Design review of a minibinder against bacterial peptide deformylase

The target was bacterial peptide deformylase, the enzyme that removes the formyl group from the first methionine of newly made proteins.

Target sequence: MLKIETGKDNEILRTVAPEVKTAELNEAIKLGKEMLKYIKNPKNGGVGLAAPQVGFSTRVIIVSLLKNREDDSFKTIIMINPEIIEHSENMLIDEEGCLSLPGQKGKVKRYESIKVNYIDEKKSKKTLVLSGLSARIVQHEIDHLNGILFIDYLT

Starting binder, 69 residues: SLSPAEREAIVRELKDVLERMLEGHPEFATPEHRRIFDEAKALLDANRDLERAKRLTVELFEKMASQMM

This is the structural model for those sequences.
């Protein structure tokens, strides 16, 4: 049963997670599916989750994305080895919180739009262009993989 | 035009998003957030007015999601 790692000084949250190698993809996908099951349980909740937050130092995240096109549908996806390869010059400030830092909030400046590469649960390489809240969610979760918490951007 | 399977998948996804935002962390919900949730859930449960249910779910997501990352 997964549980959330908490605390600004938690060692796992502050470690840079290693890249998932090709030979490790099946294990990473299995973890991603467990994380997806965790976040979809209403008692747990959330819209984003990084593997360090559940005690695993590996580059796997779950993100709930709002499509910003014609049908306004949601999808919640697994991203393995997510990497931002392009970003806008413009940035937006908005309030963030984190499942690993209960009771803490703060305004964080993030890129308005990003282009992100990742590997999906079918071992396919994917690229997405995201903006606004979806871009913010992905940036927040990728920071977890680099040992960065949103409070690091606050005074 | 949605097939019945596509419609069911959308309804399931909207309910999933709604439940994850409010039920796990009700401490983040204002009375306004709860009113939006209640209307969207009622429409989805009654299988009525999918477009309004989608708009309400998007509105709630935009208001709450950044606190739940």
């Amino acid at each position: 049963m997964l549980k959330i790692e908490t605390g600004k000084d938690n060692e796992i949250l502050r470690t840079v997670a290693p890249e998932v190698k090709t030979a490790e993809l099946n294990e990473a996908i299995k973890l991603g599916k467990e994380m997806l099951k965790y976040i979809k349980n209403p008692k747990n909740g959330g819209v984003g989750l990084a593997a360090p937050q559940v005690g695993f130092s590996t580059r796997v995240i779950i993100v709930s994305l709002l499509k910003n096109r014609e049908d306004d549908s949601f999808k919640t996806i697994i991203m393995i080895n997510p990497e931002i390869i392009e970003h806008s010059e413009n940035m937006l400030i908005d309030e963030e919180g984190c499942l690993s830092l209960p009771g803490q909030k703060g305004k964080v400046k993030r890129y308005e739009s990003i282009k992100v590469n990742y590997i999906d649960e079918k071992k396919s390489k994917k690229t997405l262009v995201l903006s606004g809240l979806s871009a913010r969610i992905v940036q927040h979760e990728i920071d977890h993989l680099n040992g960065i918490l949103f409070i690091d951007y606050l005074t | 035009s949605l097939s019945p399977a596509e419609r069911e998948a959308i309804v399931r996804e909207l309910k999933d998003v709604l439940e994850r935002m409010l039920e796990g962390h009700p401490e983040f919900a204002t009375p306004e957030h709860r009113r939006i949730f209640d209307e969207a859930k009622a429409l989805l449960d009654a299988n009525r007015d999918l477009e309004r249910a989608k708009r309400l779910t998007v509105e709630l997501f935009e208001k709450m999601a950044s606190q739940m990352m």

The site took in the target's stretch from Ile39 to Gly48, a neighbouring surface around Leu66, Asp72 and Phe74, and a cleft bordered by Glu95 to Leu99 and the helix carrying Leu133, Ile137 and His140. The binder met it with its first helix, the following loop, its third helix and its short tail. All structures and binding changes described here were computed, and none was checked by experiment.

The first variant carried E13M, in the binder's first helix, where Glu13 rested against target Phe74. In terms of predicted binding, E13M left the binder on par with the starting design, and it was not kept. Met13 lay against the same ring, suggesting that either side chain could supply that contact. Elsewhere, binder Ala65 reached target Leu133, while binder Asp16 and Phe61 lost target Lys40 and Ile137, respectively.

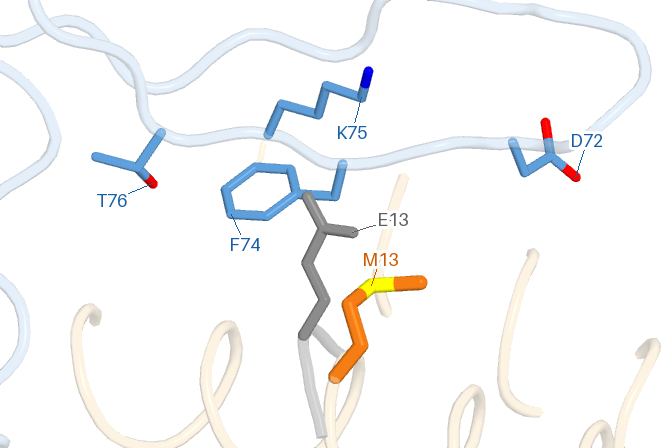
E13M is shown with target Asp72, Phe74, Lys75 and Thr76, with the old side chain in gray, the new one in orange and target residues in blue. Only one of the repeated predictions is pictured each time, with dashes for its possible hydrogen bonds; the description keeps to bonds found in a majority of the models.

K54A changed a lysine in the third helix that hydrogen bonded to the backbone of target Asp71. The K54A form was predicted to grip the target about as tightly, so the starting design stayed. Ala54 gave up the bond and touched target Asp72 instead, and binder Arg20 lost its backbone bond to target Gly46. The lysine's bond was probably worth little, as is common where water competes for polar groups.

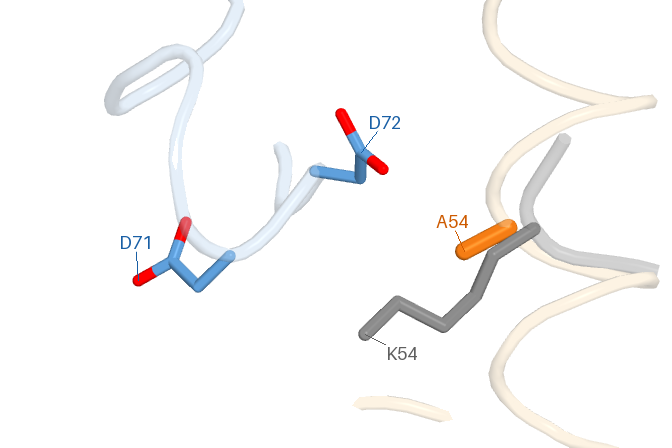
K54A is shown beside target Asp71 and Asp72.

Q67F changed the end of the third helix, where Gln67 only grazed target Gly97 and Cys98. When Q67F went into the binder, predicted affinity rose, and this became the best design so far. Phe67 lay against target Glu95 and Lys105, and binder Phe28 also reached Lys105, although binder Asp16 and Arg20 lost some contacts. Glutamate and lysine have hydrocarbon stems beneath their charged tips, and the ring probably gained by covering them.

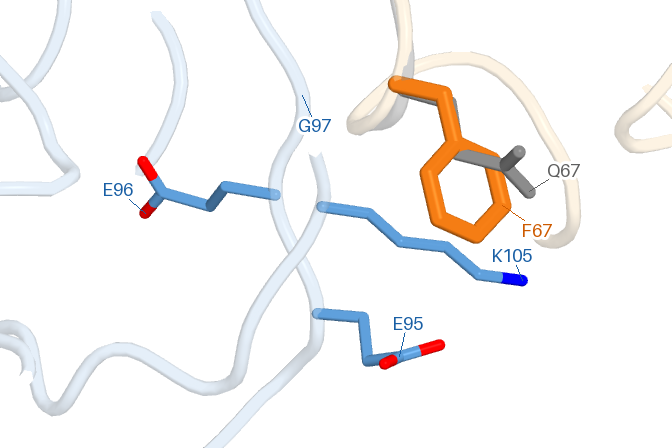
Q67F is shown with target Glu95, Glu96, Gly97 and Lys105.

On the Q67F design, M68I changed a tail residue that sat against target Gly46 and made a backbone hydrogen bond with target Val47. With M68I, the binder was expected to bind much as before, and the mutation was set aside. Ile68 kept both contacts and added packing against Val47, while binder Asp16 and Arg20 regained the contacts lost with Q67F. These additions brought no clear predicted benefit.

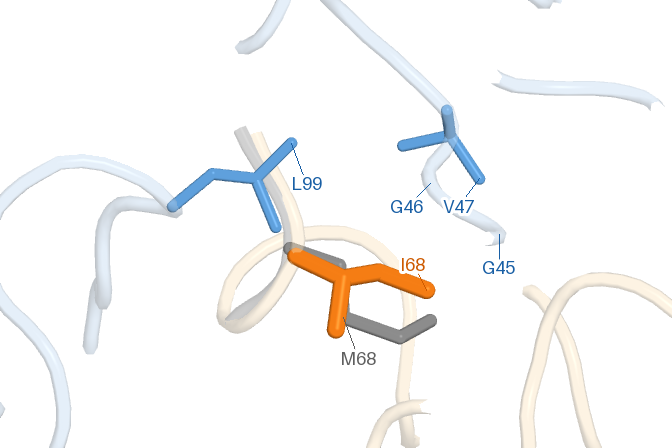
M68I is shown with target Gly45, Gly46, Val47 and Leu99.

H25F lay in the loop after the first helix, where His25 now only brushed target Leu99. For predicted binding, H25F made the binder inferior to the best design so far, and it was dropped. Phe25 settled against Leu99, a seemingly suitable hydrophobic pairing, so the contacts did not explain the decline.

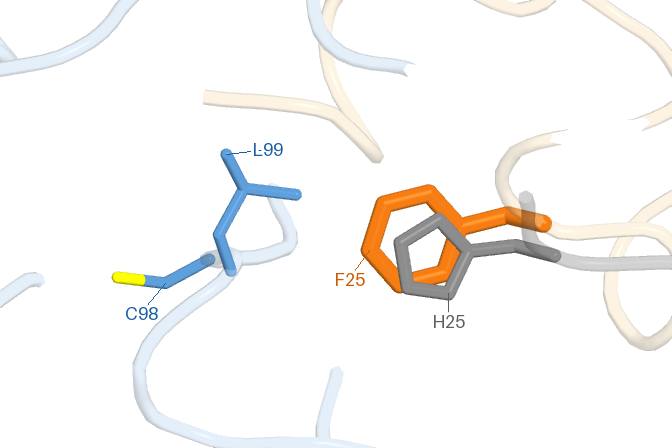
H25F is shown next to target Cys98 and Leu99.

F67L replaced the binder ring that lay against target Glu95 and Lys105. The F67L form was modelled as holding the target about as tightly, and Phe67 stayed. Leu67 covered the same two residues, and binder Met69 gained a backbone hydrogen bond with target Gly97. The patch seemed to call for nonpolar bulk, whether aromatic or not.

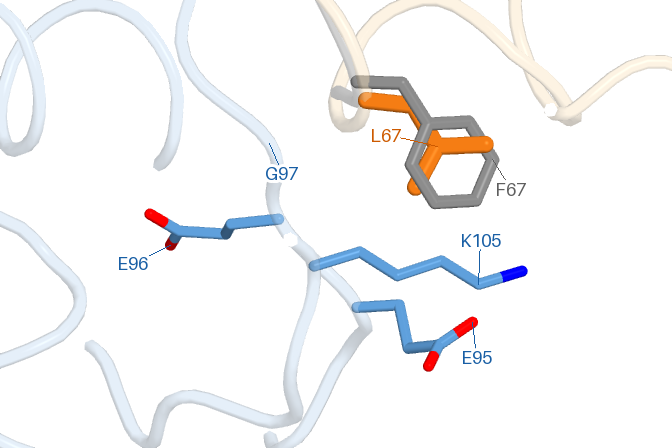
F67L is shown with target Glu95, Glu96, Gly97 and Lys105.

F67G was another substitution for the phenylalanine resting on target Glu95 and Lys105. When it was put into the binder, computed affinity fell sharply, and it was discarded. Gly67 made only glancing contact with target Glu96, Gly97 and Cys98, and new contacts from binder Arg20, Gly24 and Phe61 did not compensate. Lost packing was the likely cause, possibly compounded by glycine loosening the end of the helix.

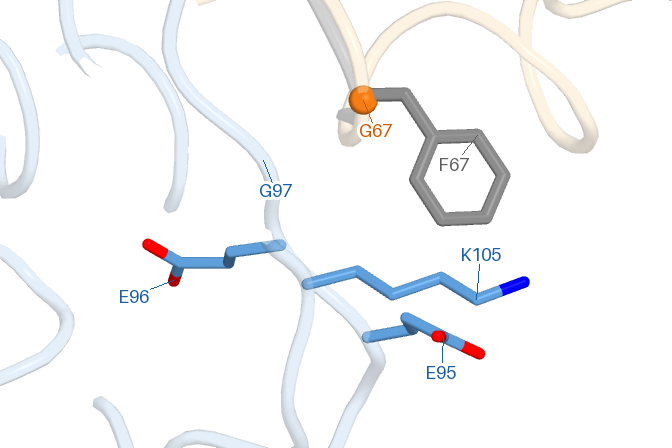
F67G is shown with target Glu95, Glu96, Gly97 and Lys105.

G24Y changed the loop glycine just after the first helix, which in this design scarcely met target Asn44 and Gly45. With G24Y, the binder was predicted to bind less avidly, so glycine was retained. Tyr24 pressed against target Asn44, Gly45 and Leu99, while binder Glu19 lost target Pro42. Glycine allows backbone shapes that other residues resist, and the turn may have depended on that freedom.

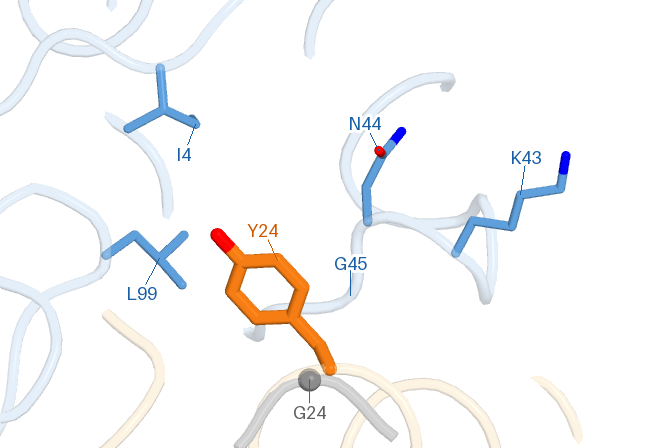
G24Y is shown with target Lys43, Asn44, Gly45 and Leu99.

H25E returned to the loop histidine and its faint contact with target Leu99. In terms of modelled binding, H25E left the binder level with the best design so far, and it was not adopted. Glu25 had no lasting contact with the target. Binder Glu27 reached target Pro102, and binder Arg20 traded target Gly45 for Ile39 and a backbone bond with Gly46. Taken with H25F, this suggested that position 25 had little to gain from packing on Leu99.

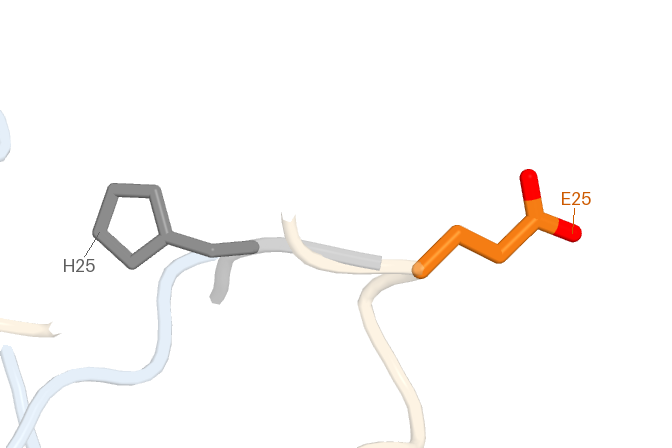
H25E is shown with the old binder laid onto the new pose and no target residue close enough to draw.

V58L changed a valine in the third helix that sat against target Leu66 and Phe74. The V58L form was predicted to grip the target less tightly and was dropped. Leu58 kept Leu66 but lost Phe74, and binder Phe28 left target Lys105, although binder Arg20 and Gly24 gained hydrogen bonds. The longer leucine probably fitted less well between the two hydrophobic target residues than the compact valine did.

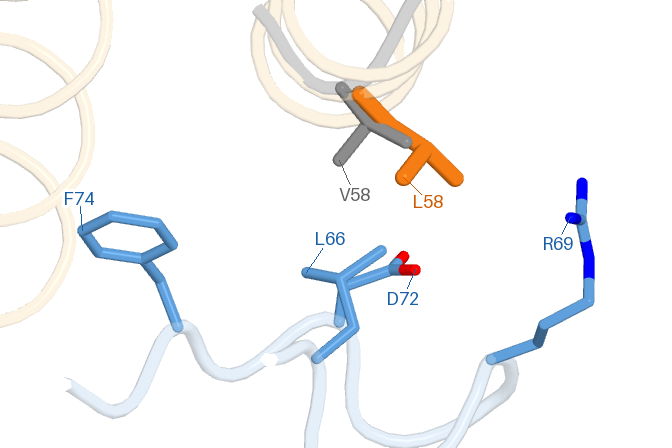
V58L is shown among target Leu66, Arg69, Asp72 and Phe74.

M68S revisited the tail methionine, which touched target Gly46 and paired with the backbone of target Val47. When M68S went in, predicted affinity held, and Met68 stayed. Ser68 kept the Val47 bond and exchanged the Gly46 packing for a hydrogen bond to the backbone of target Gly45. Since methionine, isoleucine and serine fared alike, the backbone pairing they shared probably mattered more than the side chain.

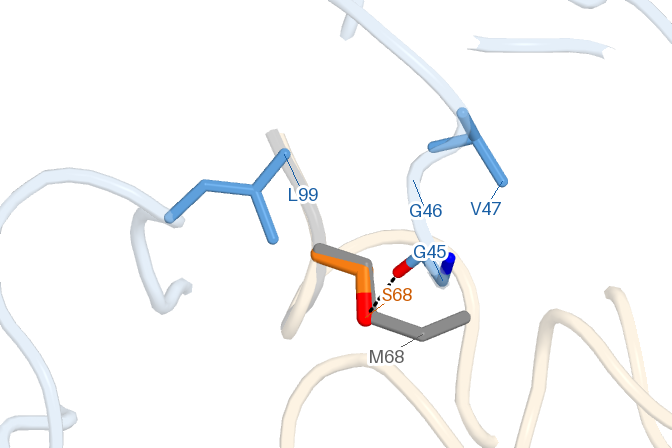
M68S is shown with target Gly45, Gly46, Val47 and Leu99.

D16N changed an aspartate in the first helix that only skimmed target Pro42. With D16N, the binder was expected to bind more avidly, and the variant carrying Q67F and D16N became the best design so far. Asn16 hydrogen bonded to the backbone of target Lys40. Binder Glu13 formed a salt bridge with that lysine and binder Gly24 bonded to the backbone of target Pro42, while binder Phe28 lost target Lys105. Unlike a charged aspartate, the asparagine side chain can donate a hydrogen bond to a backbone carbonyl, which may have helped seat this helix.

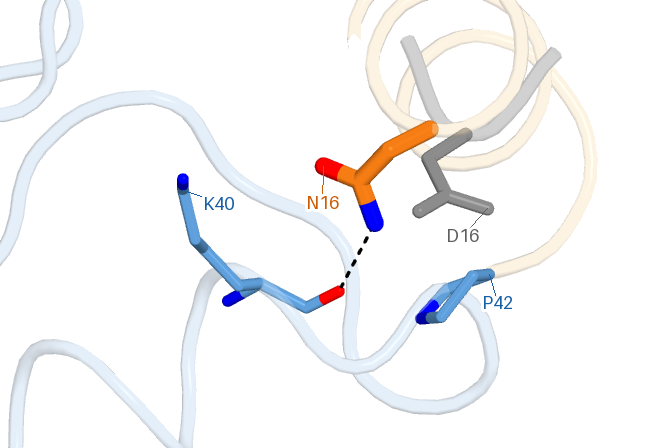
D16N is shown with target Lys40 and Pro42.

On that double mutant, L14M changed a leucine in the first helix that lay against target Phe74. For predicted binding, L14M put the binder on par with the best design so far, and it was not kept. Met14 touched target Asp72 instead, while binder Glu13 swapped its Lys40 salt bridge for a hydrogen bond to the Phe74 backbone. The gains and losses may have roughly cancelled.

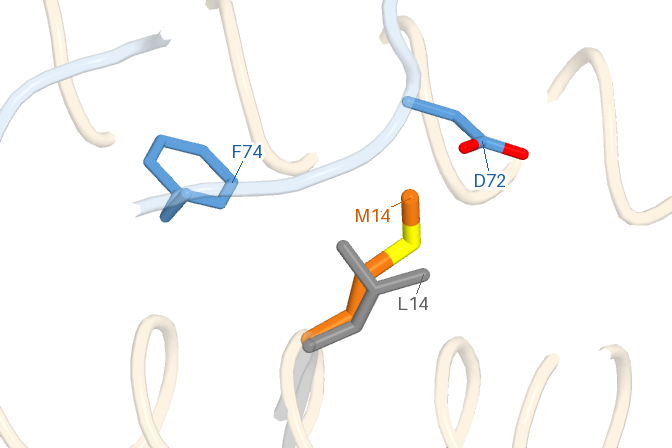
L14M is shown beside target Asp72 and Phe74.

E13M was then made in the double mutant, where binder Glu13 formed the salt bridge with target Lys40. This E13M form was computed to grip the target less tightly, so Glu13 stayed. Met13 lay against target Phe74, and binder Phe61 gained target Ser64. The same mutation had been neutral in the starting design, plausibly because there was then no salt bridge to lose. L14M had also broken the bridge, but there the glutamate had found another polar partner.

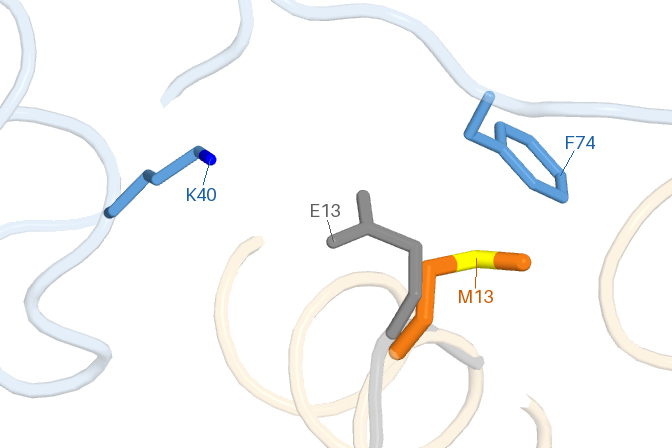
E13M is shown with target Lys40 and Phe74.

G24K changed the loop glycine, whose backbone now hydrogen bonded with that of target Pro42. When G24K was introduced, predicted affinity fell, and it was dropped. Lys24 touched target Lys43 and Asn44 and bonded to the Lys43 backbone, and binder Met69 reached target Arg136. However, the Pro42 bond disappeared, as did the bond from binder His25 to the Asn44 backbone. Both tyrosine and lysine had added contacts here and fared worse, which pointed to a loop shape that favored glycine.

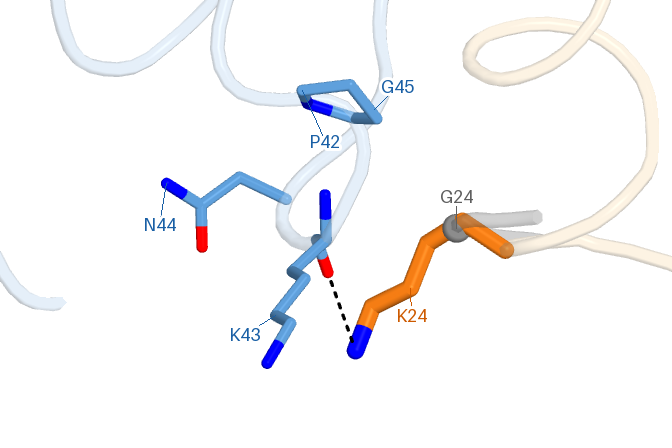
G24K is shown with target Pro42, Lys43, Asn44 and Gly45.

E62M changed a glutamate in the third helix that was only just in reach of target Leu66 and Leu133. With E62M, the binder was predicted to bind about as before, and the mutation was not carried forward. Met62 rested on Leu133, while binder Glu13 lost its salt bridge with target Lys40. A modest hydrophobic gain may have offset that loss.

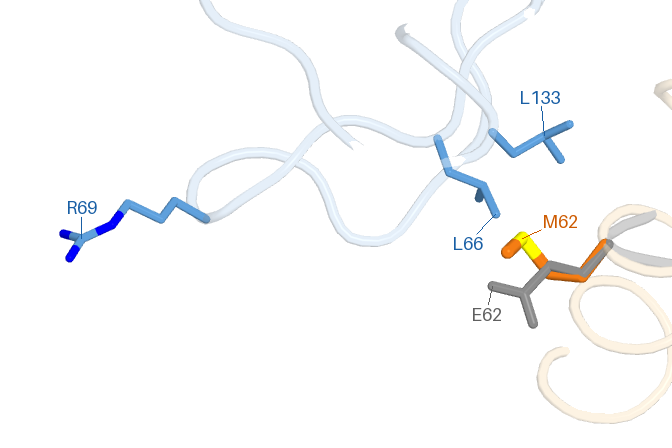
E62M is shown with target Leu66, Arg69 and Leu133.

The best design overall carried Q67F and D16N. It was predicted to bind far better than the starting design, and its interface was modelled with confidence.

Final binder: SLSPAEREAIVRELKNVLERMLEGHPEFATPEHRRIFDEAKALLDANRDLERAKRLTVELFEKMASFMM

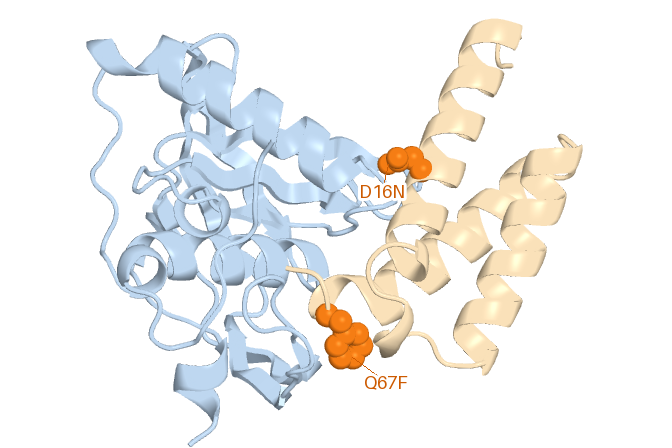
The final complex is shown with the target in pale blue, the binder in pale orange and the side chains introduced by D16N and Q67F as orange spheres.

For this target, the predictions favored a binder with a hydrophobic core, in which binder Leu14, Val17, Thr57, Val58 and Phe61 surrounded target Phe74, and Phe61 and Ala65 covered target Val47 and Leu133. Binder Arg20 bonded to target Gly46 and Ser64. Binder Ser66, Met68 and Met69 paired backbone to backbone with target Gly97, Val47 and Leu99, respectively, and Met69 also reached target Ile137 and His140. Most of these positions were never mutated, so their importance rested on modelled contacts alone.

Among the tested positions, the predictions favored a bulky nonpolar residue, phenylalanine or leucine, at binder position 67 against target Glu95 and Lys105. They also favored the neutral hydrogen bond donor asparagine at 16 together with glutamate at 13, both facing target Lys40, along with compact valine at 58 and glycine at 24. Positions 14, 54, 62 and 68 tolerated the substitutions tried, and 25 accepted glutamate. The changes to avoid were glycine at 67 above all, then large side chains at 24, phenylalanine at 25, leucine at 58, and methionine at 13 in the design carrying Asn16 and Phe67.